# Fitting a nanobody to a cyanobacterial four-helix bundle protein

A phenylalanine stands out on the helical face of this four-helix bundle protein from the Cyanobacteriota/Melainabacteria group. The starting nanobody gathers framework and CDR2 side chains around it and hydrogen-bonds to its backbone.

Target: MGKKQKLYKLRANISSNVQQIKYLLEHCIFKSDDTLEKDILAEIALEKSEIISKMAEKIGRILNH

Starting nanobody: QVQLVESGGGSVQAGGSLRLSCAASGSISSNVLLGWFRQAPGKEREGVAALLVLIDLPYYANSVKGRFTVSLDNAKNTVYLQMNSLKPEDTALYYCAAWQLSPSANGSPRVKFYWGQGTQVTVSA

Co-folded model of the target and the binder:
């Protein structure tokens, strides 16, 4: 897989994870009254943000090489 | 162990601006998600804005997009809500909310939710 194709895939994966976080916030975290449910959903949002951060690091390495 | 203290509420005419502040005690590196909720009289509490701290991603309820801005000052461990172009329907008690990582006895960190006592915002026509 070439450098350009790797960058497109990383960008697409970041975009997908961002959309999933927005869905959790809008439909679950902002609407739920259950404190335990909010904590679990915030953990999922954190996991997705860690995935995004790692993908951003990979993009940086590709661009600096 | 986390304490959240809101300030900056008050009364303002429609079209005006206010900036809410929320000072949080505890470790700054522990913040996962910071946000603001509001509750108007006779209505359920609703999410207004949030900041996913690790990737600096803000999110806003549709009713406030383009008017409100959430931000974090890491040095002061303080989250802000800048509210512009205020409308009477923005009248509510505004709560600061924080989800923070805390160590557990099992060594795996857990996300815990905290909120403050709220600050009143009143927007007159």
């Amino acid at each position: 897989m070439g450098k350009k194709q790797k960058l497109y895939k990383l960008r697409a994966n970041i975009s997908s994870n961002v959309q999933q976080i927005k869905y959790l916030l809008e439909h679950c975290i902002f609407k739920s009254d259950d404190t335990l449910e909010k904590d679990i959903l915030a953990e999922i949002a954190l996991e997705k943000s860690e995935i995004i951060s790692k993908m951003a690091e990979k993009i940086g390495r590709i661009l600096n090489h | 162990q986390v304490q959240l203290v809101e300030s900056g509420g008050g009364s303002v005419q429609a079209g005006g601006s206010l900036r809410l502040s929320c000072a949080a005690s505890g470790s700054i590196s522990s913040n996962v998600l910071l946000g603001w909720f509001r509750q108007a009289p006779g209505k359920e509490r609703e999410g207004v804005a949030a900041l996913l701290v690790l990737i600096d991603l803000p999110y806003y309820a549709n009713s406030v997009k383009g008017r409100f801005t959430v931000s974090l000052d890491n040095a002061k461990n303080t989250v802000y809500l800048q509210m512009n172009s205020l409308k009477p329907e923005d009248t509510a008690l505004y709560y600061c909310a924080a989800w923070q990582l805390s160590p557990s006895a099992n060594g795996s960190p857990r996300v815990k939710f905290y909120w403050g006592q709220g600050t009143q915002v009143t927007v007159s026509a």

That residue is target F30, with numbering sequential along each chain rather than by an antibody scheme. Every swap is in the nanobody, and each candidate is compared with the parent sequence, the best design so far. All structures here are computed, and the effects on binding are predicted from them, not measured.

## The CDR2 face and its neighbours

The first candidate combines I55W, W99V and V111R, and is expected to reduce affinity sharply. In the parent, I55 rests on target S49 and I52, W99 on target I29, K38 and A42, and V111 on target E43. The candidate cannot be placed reliably, so its contacts are unknown, though removing the broad W99 ring may leave a gap.

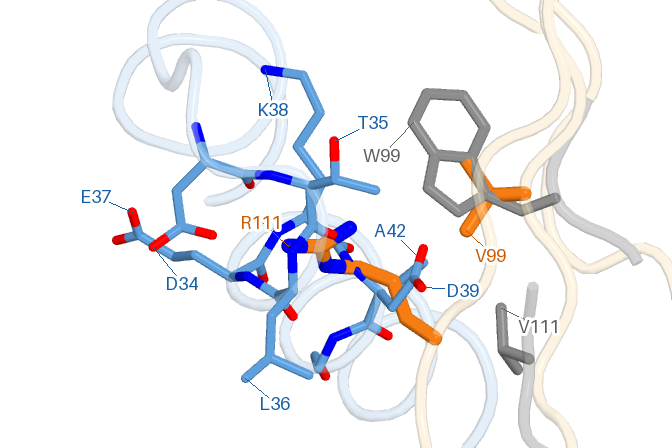
V111R and W99V overlaid on the parent's pose near target K38, D39 and A42, with old side chains gray, new ones orange and target residues blue. These views use one predicted model apiece and draw its polar contacts as dashes; the text follows the consensus of the predictions, so the two can differ.

Y59R alone is expected to hurt badly. The tyrosine lies against target K22, L25, E26 and F30 and hydrogen-bonds to E26. Arginine could in principle pair with that glutamate, but no convincing complex emerges, suggesting that ring packing matters more than complementary charge.

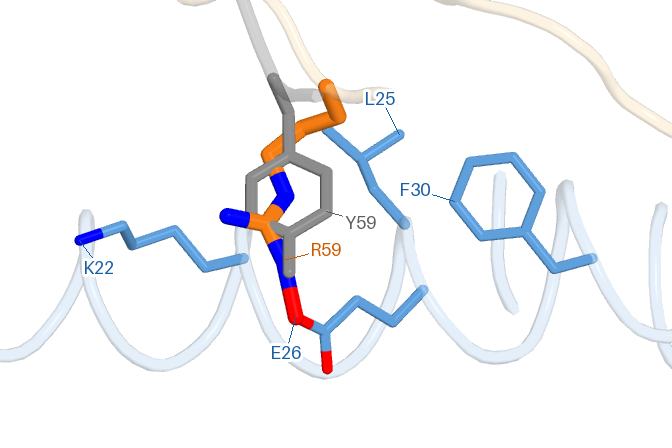
Y59R beside target K22, L25, E26 and F30.

With A50F, Y59L and R110Q, a large loss of affinity is expected. Binder A50 and Y59 both meet target F30, while R110 only grazes target E43. The new arrangement is unresolved, but phenylalanine may crowd a space that suits alanine.

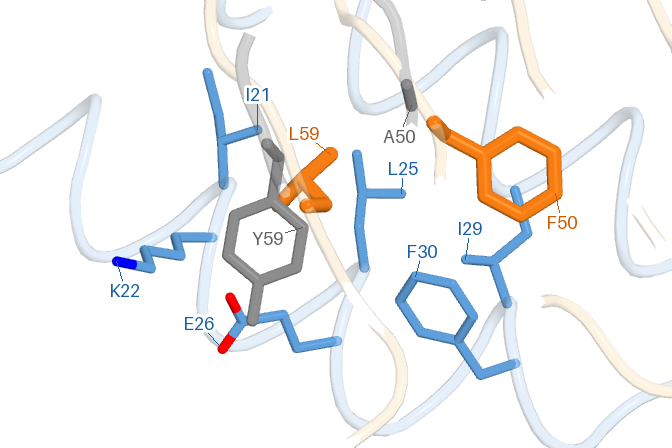
Y59L and A50F around target L25, I29 and F30.

L54Y, W99Q and K112N together are expected to hurt greatly. Beforehand, L54 covers target S49 and E50, and K112 brushes target D39. No dependable structure results; trading the W99 ring for a polar amide is one possible cost.

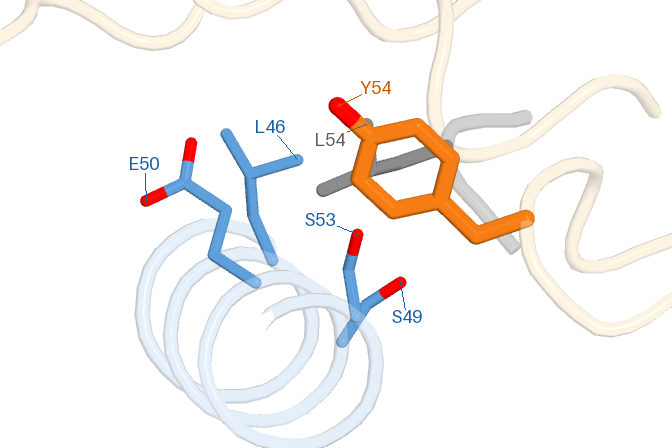
L54Y near target L46, S49, E50 and S53.

Combining L33Y, K112H and F113Q is expected to cut affinity steeply. The parent's L33 touches target L25 and I29, and its F113 leans on target T35 with a backbone hydrogen bond to target D39. Tyrosine may be too bulky at 33, but the candidate's placement is too uncertain to tell.

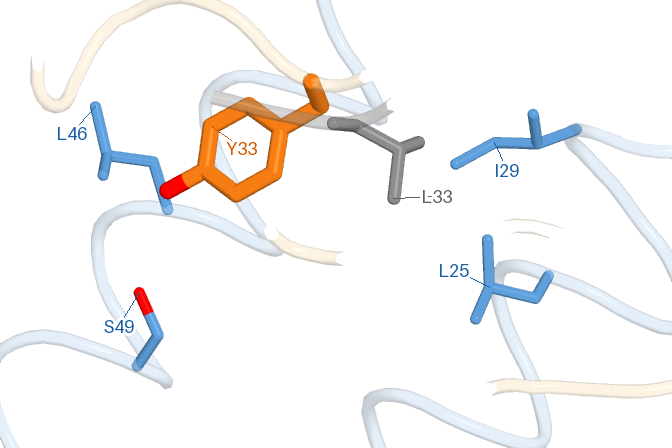
L33Y superimposed on the parent's pose among target L25, I29 and L46.

Y59F is expected to leave affinity about the same, and is not kept. Phenylalanine retains target K22 and L25 and adds I21, but gives up F30 and E26, hydrogen bond included. Elsewhere, binder K65 gains a salt bridge to target E26, and binder L33 loses target I29. The hydroxyl seems dispensable, perhaps because the new bridge compensates.

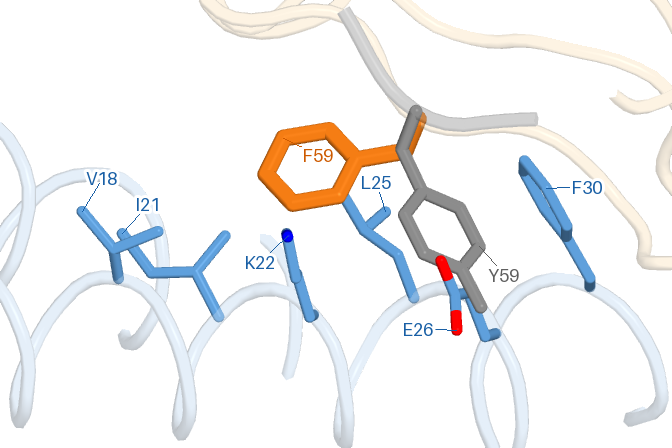
Y59F with target I21, K22, L25, E26 and F30.

When I55Q and W99L accompany Y59F, the set is expected to hurt severely. No trustworthy pose is found. Since Y59F is tolerated alone, suspicion falls on lost nonpolar packing at binder position 55, 99 or both.

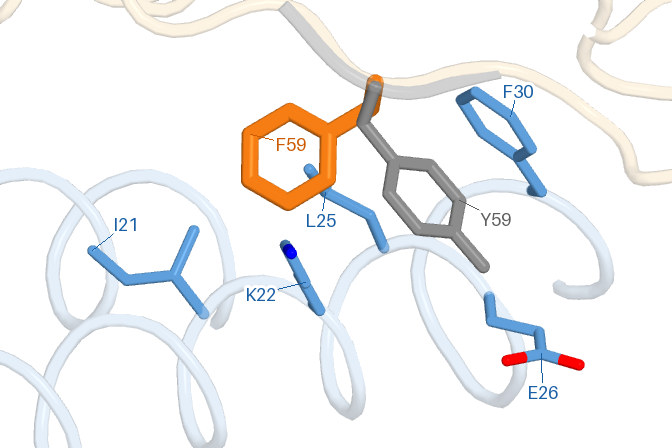
Y59F laid onto the parent's pose by target K22, L25 and E26.

L33I, L52K and L54A are expected to reduce affinity greatly. The parent's L52 nestles among target I21, A45 and S49. Although the new contacts cannot be established, lysine could bury an unpaired charge there, and alanine at 54 would offer target S49 and E50 less surface.

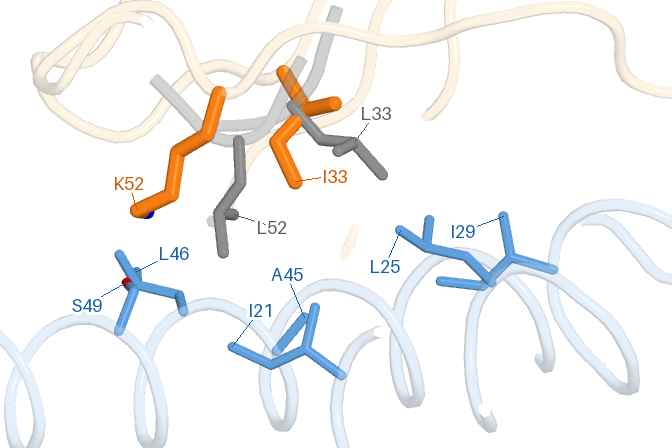
L52K and L33I on the parent's pose, near target I21, L25, A45 and S49.

A steep drop in affinity is expected from L52Y, Y59W and W99D. The candidate finds no clear seat on the target. It enlarges the side chains facing target I21 and L25 and puts an acid where tryptophan covers target I29 and A42, any of which could disrupt packing.

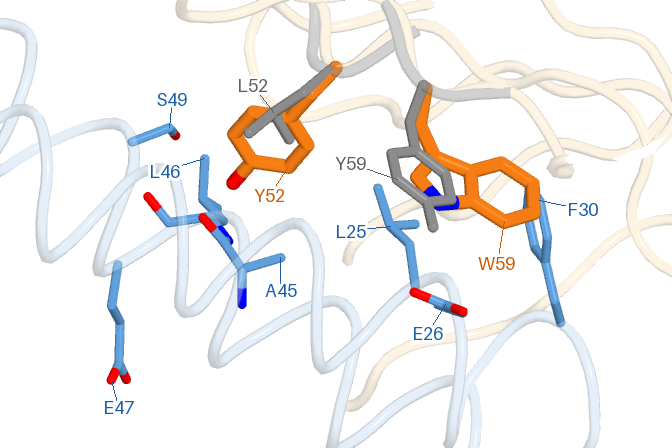
Y59W and L52Y overlaid on the parent's pose near target L25, F30 and A45.

On its own, I55F is expected to hurt substantially. Isoleucine fits against target S49 and I52, whereas phenylalanine yields no reliable complex. Both are hydrophobic, so size or shape probably makes the difference.

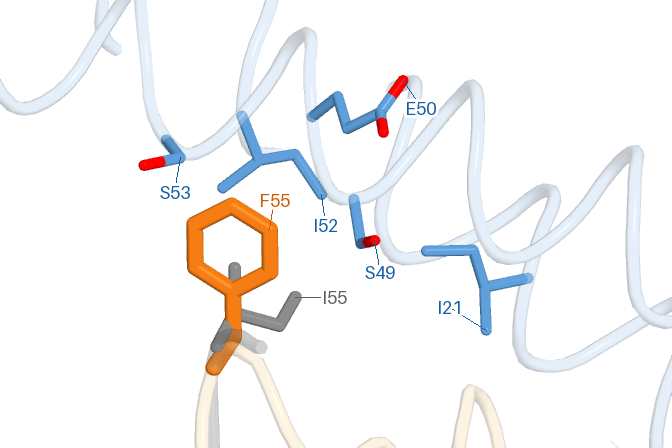
I55F placed on the parent's pose beside target S49, I52 and S53.

## CDR1, CDR2 and the helix bearing target L46

L33I by itself is expected to enhance affinity greatly, and it joins the parent sequence. Where leucine meets target L25 and I29, isoleucine meets target A42 and L46. Binder N31 now lies against target L46 and hydrogen-bonds to its backbone, and binder L54 reaches target S53. In exchange, binder V32 loosens from target L46, and binder F37 and W99 leave target K38. Branching closer to the backbone may let the nanobody settle better on this helix. The earlier loss with L33I therefore probably comes from L52K, L54A or both.

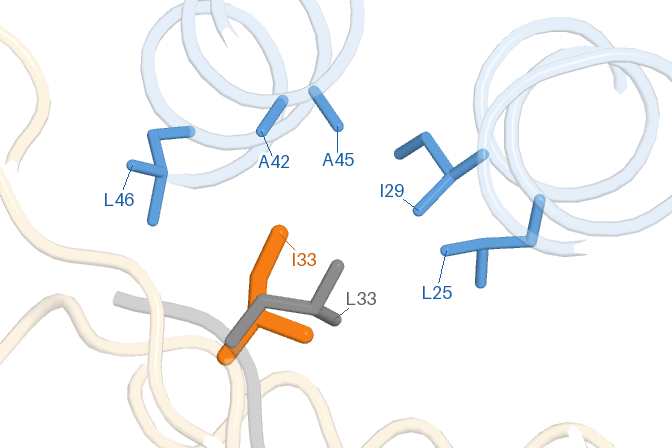
L33I amid target L25, I29, A42 and L46.

N31W, I33V and A50F are expected to reduce affinity markedly, so I33 stays. With no credible pose, the causes are inferred: tryptophan removes the amide that bonds to target L46, valine shortens the reach toward target A42, and phenylalanine may crowd target F30.

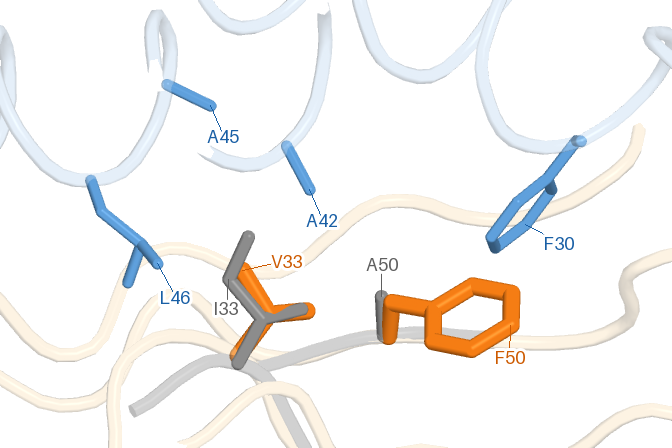
I33V and A50F superimposed on the parent's pose near target F30, A42 and L46.

The trio A50P, L54F and Y59K is expected to hurt heavily. The parent uses A50 against target F30, L54 against target S49, E50 and S53, and Y59 against target L25, E26 and F30. The new geometry is uncertain, but proline may strain the backbone, and lysine lacks a flat packing face.

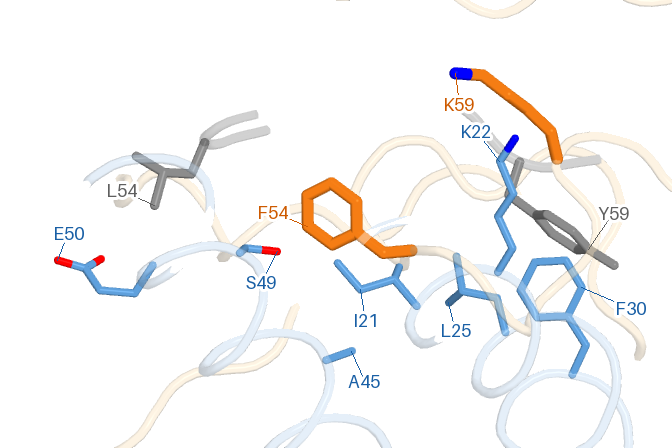
L54F and Y59K on the parent's pose, with target L25, F30, S49 and E50.

For I55Y, affinity is expected to fall sharply. Isoleucine's fit against target S49 and I52 gives way to no well-defined complex. Together with I55F, this suggests that aromatic rings suit the position poorly, with or without a hydroxyl.

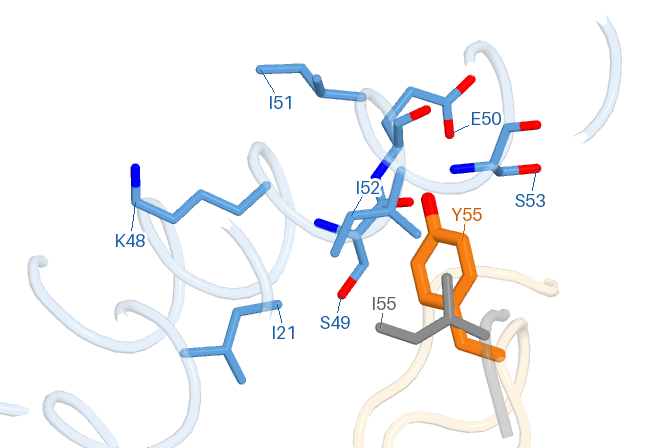
I55Y laid onto the parent's pose by target S49, I52 and S53.

N31S, L52F and V111F are expected to do considerable harm. In the parent, N31 bonds to target L46, L52 touches target I21, and V111 lies on target D39 and E43. Serine may fall short, or the rings may be too large; without a reliable structure these explanations cannot be separated.

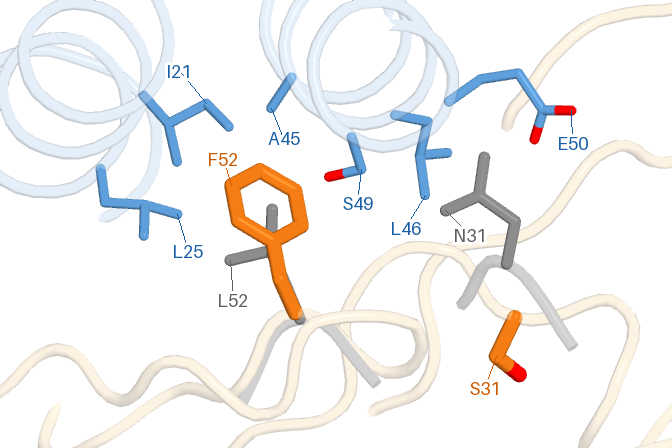
L52F and N31S overlaid on the parent's pose near target I21, A45 and L46.

## CDR3 and the acidic stripe

V32W, L101K and F113N are expected to help, and all are carried forward. Leucine at 101 touches target E43 and L46; lysine keeps L46 and forms a salt bridge with target E50. Asparagine at 113 hydrogen-bonds to target D39, which phenylalanine only skims in this parent, while position 32 stays marginal. Binder W99 also gains target K38 and D39, and binder R110 pairs with target E43. Polar partners plausibly suit these acids, though no single swap can take the credit.

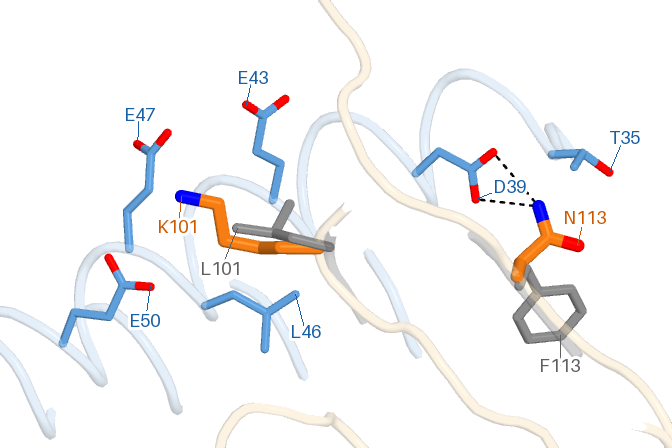
L101K and F113N along target D39, E43, L46 and E50.

I28L, W32V and N113H are expected to enhance affinity, giving a new parent sequence. Position 28 has no lasting target contact before or after, and the restored V32 only grazes target L46. Histidine keeps the hydrogen bond to target D39 and adds packing against it. Binder K101 leaves target L46 and E50 for a salt bridge with target E47, and binder R110 loses its bridge. The closer fit at 113 may contribute, but these mixed changes do not fully explain the gain.

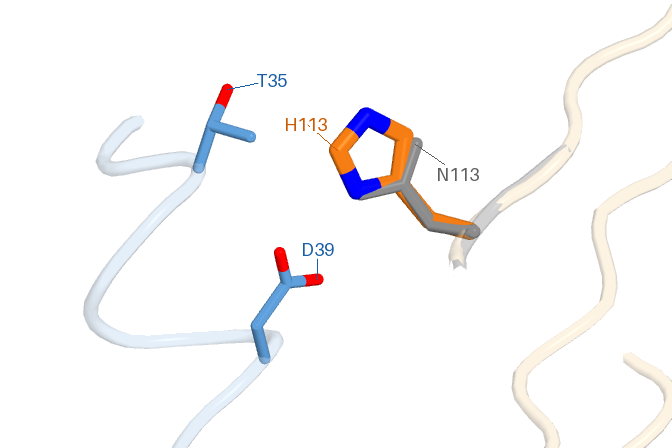
N113H beside target T35 and D39.

## The whole interface

The best design overall carries I28L, L33I, L101K and F113H. It has a confidently modelled interface and is expected to bind far better than the start.

Final nanobody: QVQLVESGGGSVQAGGSLRLSCAASGSLSSNVILGWFRQAPGKEREGVAALLVLIDLPYYANSVKGRFTVSLDNAKNTVYLQMNSLKPEDTALYYCAAWQKSPSANGSPRVKHYWGQGTQVTVSA

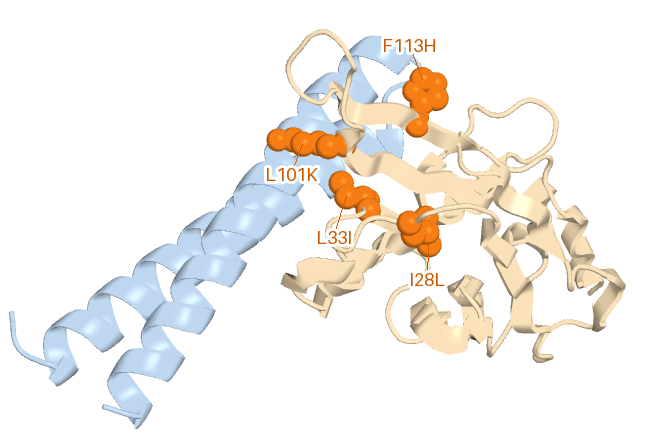
The final complex, with the target pale blue, the binder pale orange and side chains that differ from the start as orange spheres.

The predictions favor aliphatic side chains against the helices: binder I33 on target A42 and L46, binder L52 on target I21 and A45, and binder L54 and I55 around target S49 and S53. Near target F30, they favor tyrosine or phenylalanine at 59, alongside the binder's small A50, its F37 ring and its G47 backbone hydrogen bond.

Toward the acidic stripe, they favor polar partners: binder H113 and W99 for target D39, binder K101 for target E47, and binder N31 for target E50 and the L46 backbone. The clearest things to avoid are aromatic rings at 55 and arginine at 59. Enlarging A50, putting charge or bulk at 52 and replacing W99 also look unfavorable, though that evidence comes only from combined swaps.